Fitting a minibinder to a Bacillus sigma-70 region 2 protein

A tyrosine on one of the target's helices offers a binder both an aromatic ring to lean against and a hydroxyl to hydrogen-bond with. Around it lie a second tyrosine, small nonpolar side chains and several positive charges. The target is an RNA polymerase sigma-70 region 2 domain-containing protein from Bacillus, possibly just one domain of it.

Target sequence: MKAIPDAFACMARYLMEDDEASAELWNKVLLAAKKNGLGNDEEAILPAAVESLRVLMRKMKSSQPAKSPAAYFYVVIDRKLKLLKVHF

Starting minibinder, 91 residues: MKLEQVEAIILEIYAERGGEEAKSYVIGSLMIYYDENPDFDISDKELEEVVEKLEKAFEAENAEELAEAIDNAGFTEKHQEALLEMLQAIQ

Predicted structure:
Amino acid sequence: MKAIPDAFACMARYLMEDDEASAELWNKVLLAAKKNGLGNDEEAILPAAVESLRVLMRKMKSSQPAKSPAAYFYVVIDRKLKLLKVHF
Amino acid sequence: MKLEQVEAIILEIYAERGGEEAKSYVIGSLMIYYDENPDFDISDKELEEVVEKLEKAFEAENAEELAEAIDNAGFTEKHQEALLEMLQAIQ
């Protein structure tokens, strides 16, 4: 199993306060990357993953936190990675 | 009937993406659609009810079980209207 990049892991643990929930978010990143043809290209994926975490953080701190954070996060990261695919 | 249309679109997504990805995509899209569309005629409570029913339905292990779970989920007319609007928008 590939290790979760430190930048992502630190933010995800701060947000979720649970190692299993943090790992689930990274699994959503990997799922979206595979779907969008980016595979294991961490250099392309990591900035989008970190930006998507910031989006989730803002949503969870809002007056209407996401009822299913991992599902919300998946659509956010999928949309960002889809844009990378279109540019190439 | 709206439920039949909802079911057909969800099953198409299931066929295209697989069960785990389809669950995340359908539920995540509903929540983001709620955030992005102030005219979306669904309350916070109704949104929560739909998400809960979808999460349970997606425990299904195949398309046939998913179809049956959707039929039996107890989606109200309001739930069906909201789901159909969102699903048609993301197609």

All structures and binding outcomes here are computed rather than measured. The binder's second helix supplies most of the starting interface, and each mutant is built on and compared with the best design so far, called the incumbent.

Is it true that E16K would leave binding unaffected?

Result: Yes, predicted binding is essentially unaffected. In the binder's first helix, E16 only grazes the target's K35, and lysine makes no lasting contact, so the charge here seems to matter little. The starting design remains the incumbent.

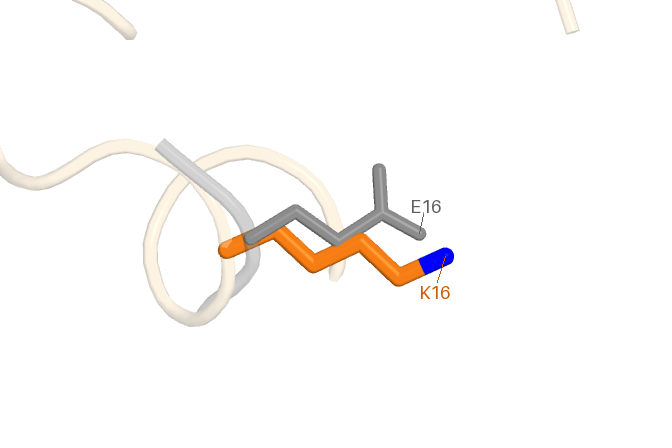
The E16K change, with the old side chain gray and the new one orange; target residues, blue in close-ups, are too distant to appear here. The close-ups each come from a single predicted structure, whose polar contacts are dashed; the text follows the consensus of the predictions, so the two can differ.

Compared with the incumbent, does the E48S mutant have improved binding?

Result: Yes, predicted binding improves. In the binder's third helix, E48 rests against K67 in a target loop. Serine keeps that contact and adds a hydrogen bond, suggesting that a short hydroxyl side chain suits this lysine better than a long acidic one. E48S is carried forward.

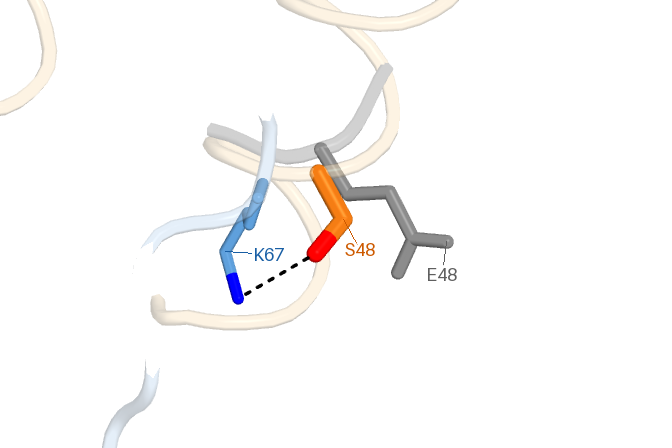
The E48S change beside the target's K67.

What is G28H likely to do to binding?

Result: Likely diminish it greatly. The binder's G28, in the second helix, lightly touches the target's A71, Y72 and V75. With histidine, no reliable bound arrangement emerges. Glycine has no side chain and lets helices approach closely, so there is probably no room for a ring.

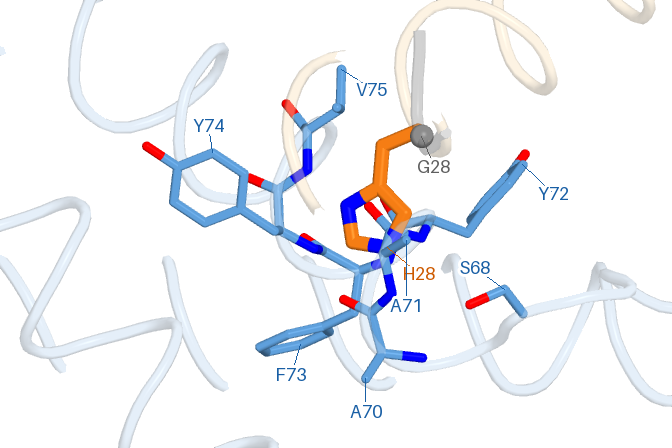
G28H laid onto the earlier design's pose, with target residues including A71, Y72 and V75.

Would G28Y leave binding as it is?

Result: No, predicted binding drops sharply. Tyrosine puts a still larger ring where glycine skims the target's A71, Y72 and V75, and the binder cannot be placed with confidence. Crowding is again the likely cause, and glycine stays.

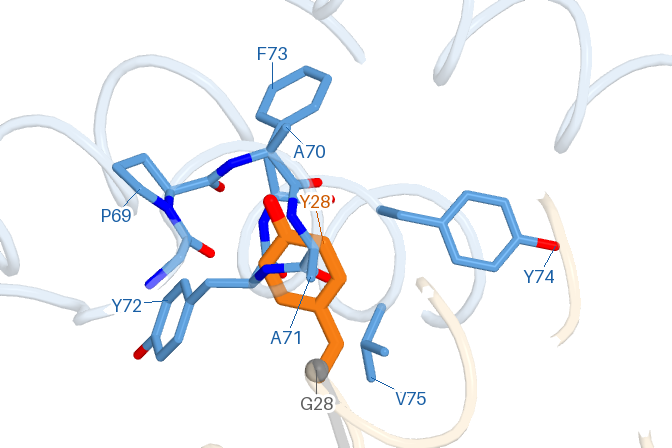
G28Y laid onto the earlier design's pose, with the target's S68 through V75.

Does the E7K mutant bind better than the incumbent?

Result: Yes, computed binding improves. Neither residue at this first-helix position has a steady contact with the target, and elsewhere the binder's E21 loses its packing against the target's L31. The contacts do not explain the gain. E7K joins E48S in the incumbent.

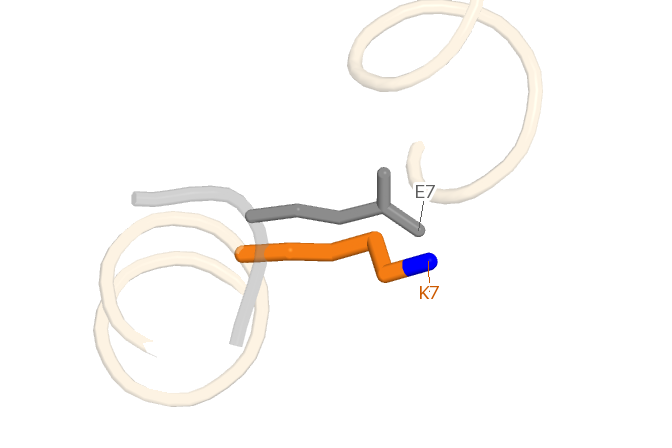
The E7K change, with no target residue near enough to draw.

With E7K in place, what is G28Y likely to do?

Result: Likely diminish binding greatly, as before. Glycine's light touch on the target's A71, Y72 and V75 gives way to an uncertain complex. The change in the first helix apparently makes no extra room here.

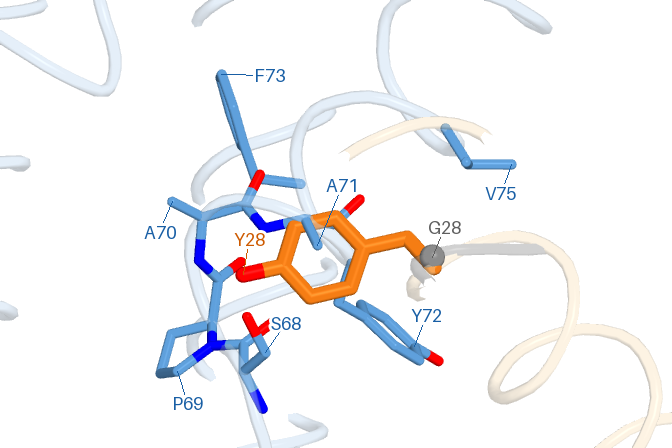
G28Y overlaid on the earlier design's pose, with target residues including S68, A71, Y72 and V75.

Is it true that I27H would make no difference to binding?

Result: No, predicted binding falls steeply. The binder's I27, in the second helix, sits against the target's A71, whereas the mutant has no dependable bound position. A polar ring is plausibly a poor partner for alanine's methyl group.

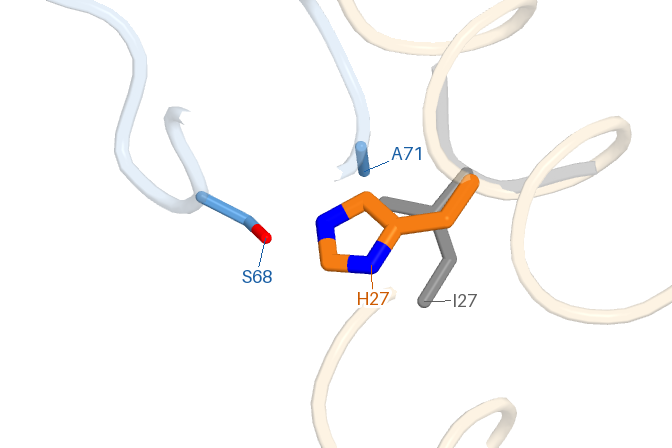
The I27H change near the target's S68 and A71.

Set against the incumbent, does S48E improve binding?

Result: No, modelled binding declines. Restoring glutamate removes serine's hydrogen bond to the target's K67 and leaves only a glancing contact. The binder's D44 also loses its salt bridge to that lysine, although its E21 regains the target's L31. Both directions of this swap favor serine, which stays.

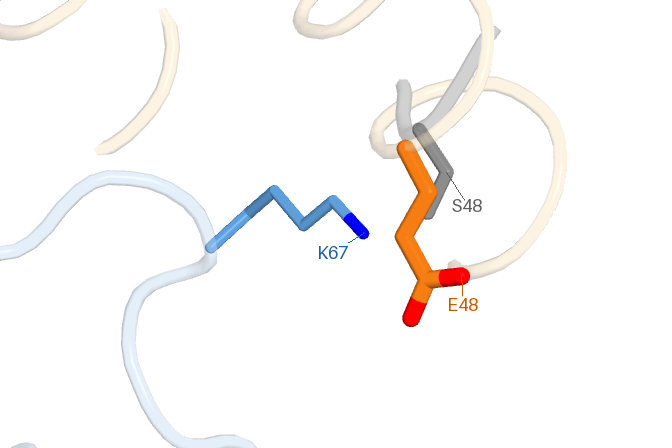
The S48E change beside the target's K67.

What is F40L likely to do to binding?

Result: Likely diminish it. Neither side chain in this binder loop steadily touches the target. However, the binder's M31, D44 and L47 all lose contact with the target's K67, and D44 turns to hydrogen-bond with the target's Q64. Phenylalanine may help hold these interface residues in position.

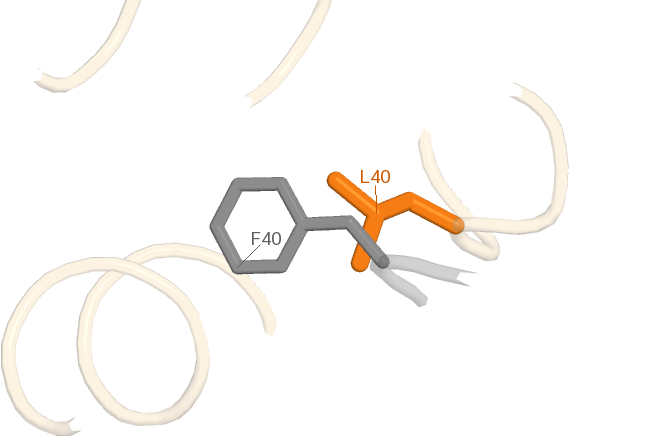
The F40L change, with no target residue within drawing distance.

Would binding be unaffected by M31N?

Result: No, it is predicted to drop. From the second helix, the binder's M31 spreads across the target's A66, K67, S68, A71 and Y72. Asparagine keeps Y72 and hydrogen-bonds to the backbone of K67, but that bond apparently cannot repay the lost packing.

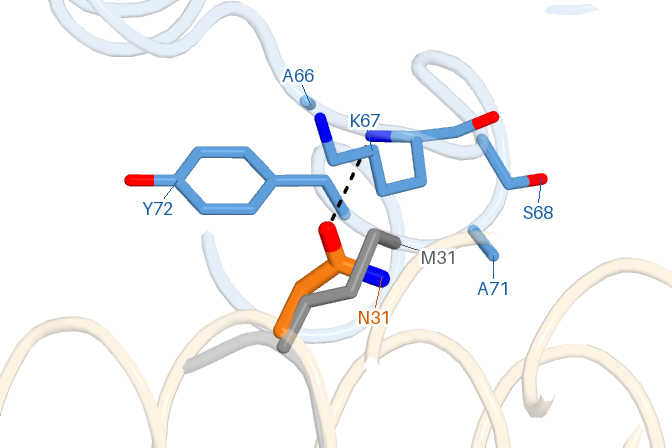
The M31N change among the target's A66, K67, S68, A71 and Y72.

Does the S29A mutant improve on the incumbent?

Result: No, predicted binding declines. Serine and alanine at this second-helix position both just brush the target's V75, so the contacts leave the loss unexplained. Serine stays.

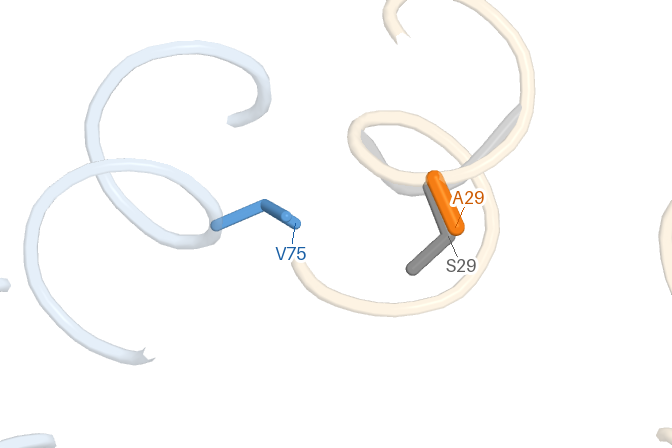
The S29A change near the target's V75.

What effect is D35L likely to have?

Result: Likely a large loss of binding. The binder's D35, in the second helix, forms a salt bridge with the target's K59 and a hydrogen bond with its Y72. Leucine's side chain can do neither, which probably explains why the mutant has no trustworthy placement.

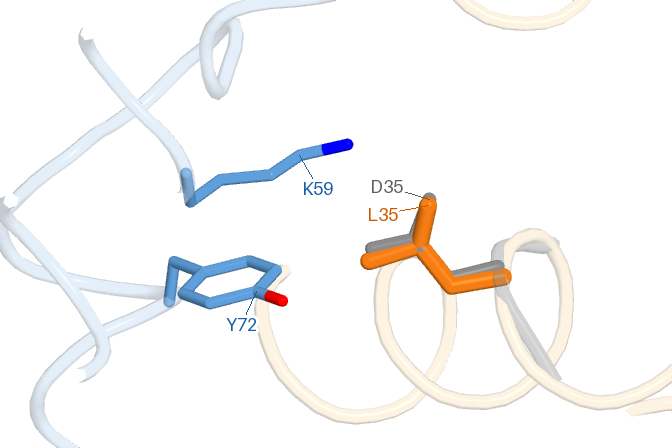
D35L laid onto the earlier design's pose, with the target's K59 and Y72.

Is it true that S24N would leave binding unaffected?

Result: No, computed binding drops sharply. In the second helix, the binder's S24 hydrogen-bonds to the target's K28 and lies against its Y74. Asparagine touches the target's A71 and Y74 but loses the bond, and the binder's E20 ends up near the target's E24, another negative charge. Both effects may contribute.

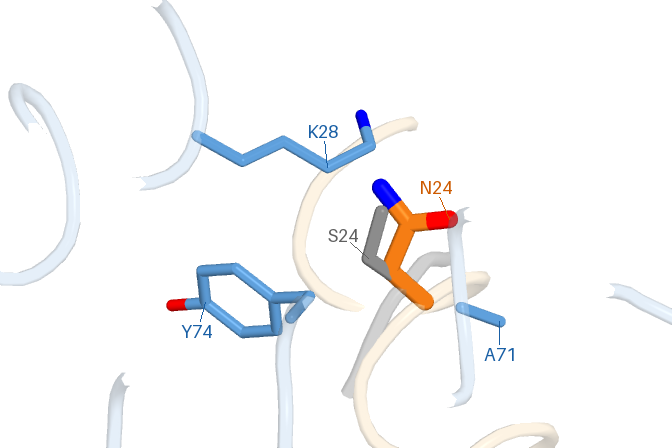
The S24N change with the target's K28, A71 and Y74.

Compared with the incumbent, does M31Y bind better?

Result: No, predicted binding declines greatly. Tyrosine hydrogen-bonds to the target's backbone at K67 and S68 but gives up methionine's contact with A71. The binder's D44, L47 and V51 also lose the target's K67, while D44 gains the target's Q64 and the binder's E21 gains the target's L31. The rigid ring may disturb the fit around the target's loop more than the new contacts can offset.

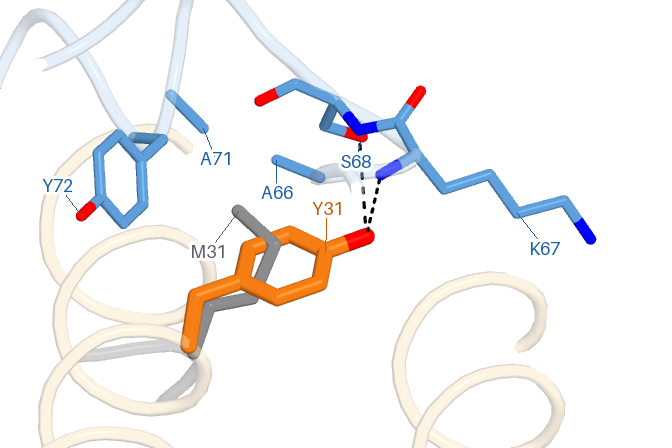
The M31Y change among the target's A66, K67, S68, A71 and Y72.

What is E21G likely to do to binding?

Result: Likely enhance it greatly. The binder's E21, in the second helix, presses against and hydrogen-bonds to the target's Y74, while glycine scarcely reaches the target's L31 and Y74. However, the binder's R17, in the first helix, now hydrogen-bonds to Y74 and forms a salt bridge with the target's D78. Removing glutamate seems to clear the way for a better partner. E21G is carried forward.

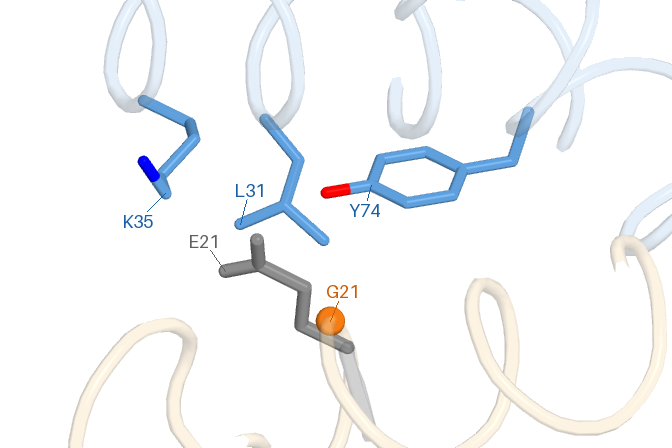
The E21G change with the target's L31, K35 and Y74.

Would I27V leave binding unchanged?

Result: Yes, predicted binding is essentially unchanged. Valine keeps isoleucine's contact with the target's A71, and the binder's E55 gains a hydrogen bond to the target's S68 without evident benefit. Unlike histidine, a smaller branched hydrocarbon appears sufficient. The incumbent keeps isoleucine.

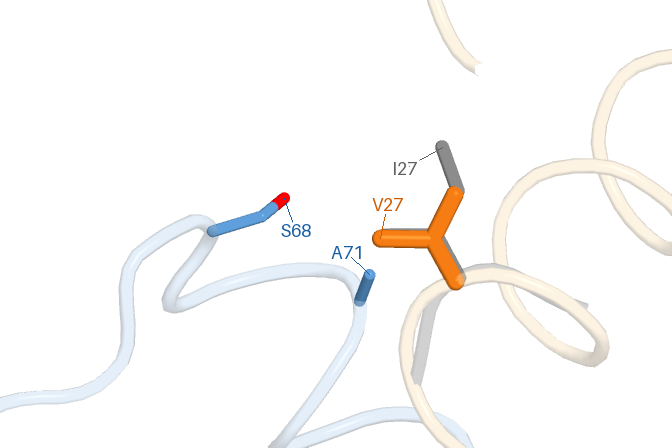
The I27V change near the target's S68 and A71.

Does the S24D mutant bind better than the incumbent?

Result: No, modelled binding declines. Aspartate replaces serine's hydrogen bond to the target's K28 with a salt bridge and nestles against the target's K28, A71 and Y74. These contacts alone do not explain the decline. Since asparagine also loses ground, the position may prefer serine's small size.

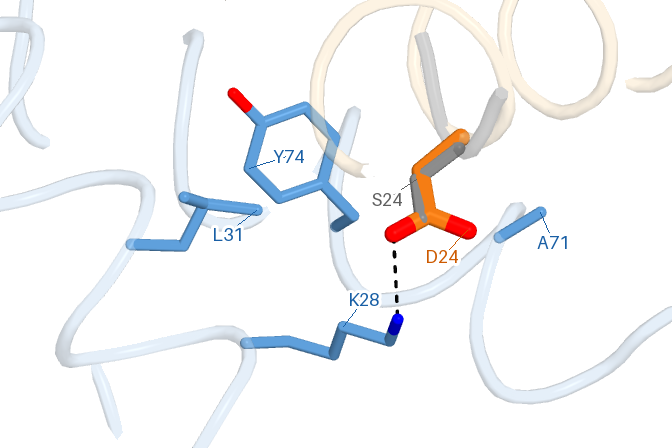
The S24D change with the target's K28, L31, A71 and Y74.

What is L47Q likely to do to binding?

Result: Likely nothing. In the binder's third helix, leucine and glutamine both lie against the target's K67, so this contact seems to tolerate a polar side chain. Leucine stays.

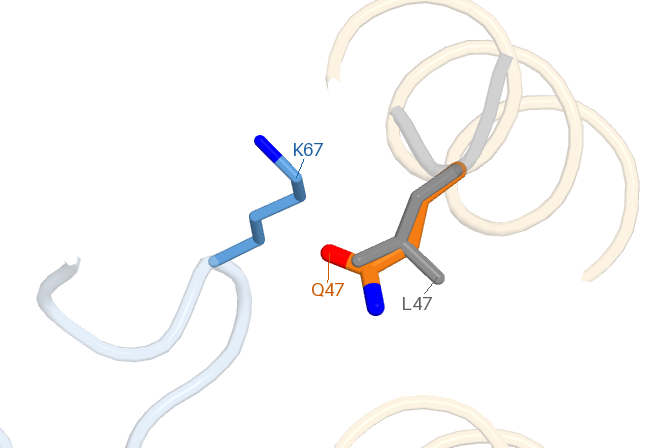
The L47Q change beside the target's K67.

The best design overall carries E7K, E21G and E48S. It is predicted to bind far better than the start, and its interface is modelled with confidence.

Final sequence: MKLEQVKAIILEIYAERGGEGAKSYVIGSLMIYYDENPDFDISDKELSEVVEKLEKAFEAENAEELAEAIDNAGFTEKHQEALLEMLQAIQ

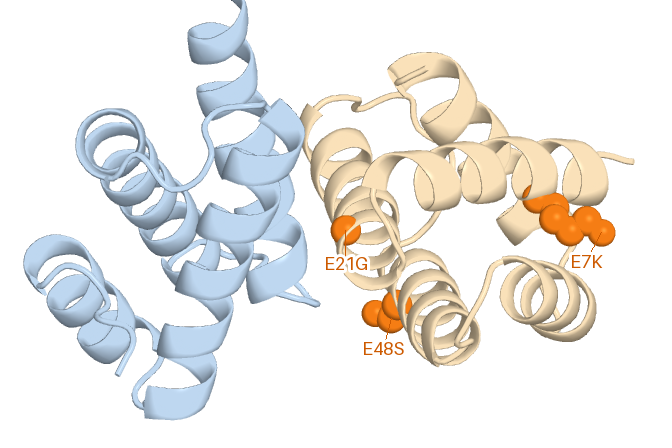
The whole final complex, with the target pale blue, the binder pale orange and the changes E7K, E21G and E48S marked by orange spheres.

The predictions favor a binder helix that lies close against the target's A71, Y72, Y74 and V75. On that helix they prefer glycine at 28, serine at 24 to reach the target's K28, isoleucine or valine at 27, and flexible methionine at 31. The binder's Y25 and I32 add packing, though neither is varied here.

Around this center, the favored design pairs opposite charges: the binder's E20, D35, E36 and D44 meet the target's K28, K59, R79 and K67, respectively. Serine at binder position 48 adds a hydrogen bond to that last lysine, and glycine at 21 appears to let the binder's R17 reach the target's Y74 and D78. The binder's K7, S29 and F40 are also preferred, despite little or no direct contact.

The predictions argue against rings at binder positions 27, 28 and 31, asparagine at 31, larger replacements for serine at 24, glutamate at 21 or 48, and leucine in place of the acid at 35. They also disfavor gaining a hydrogen bond at the expense of the close packing around the target's K67 and A71.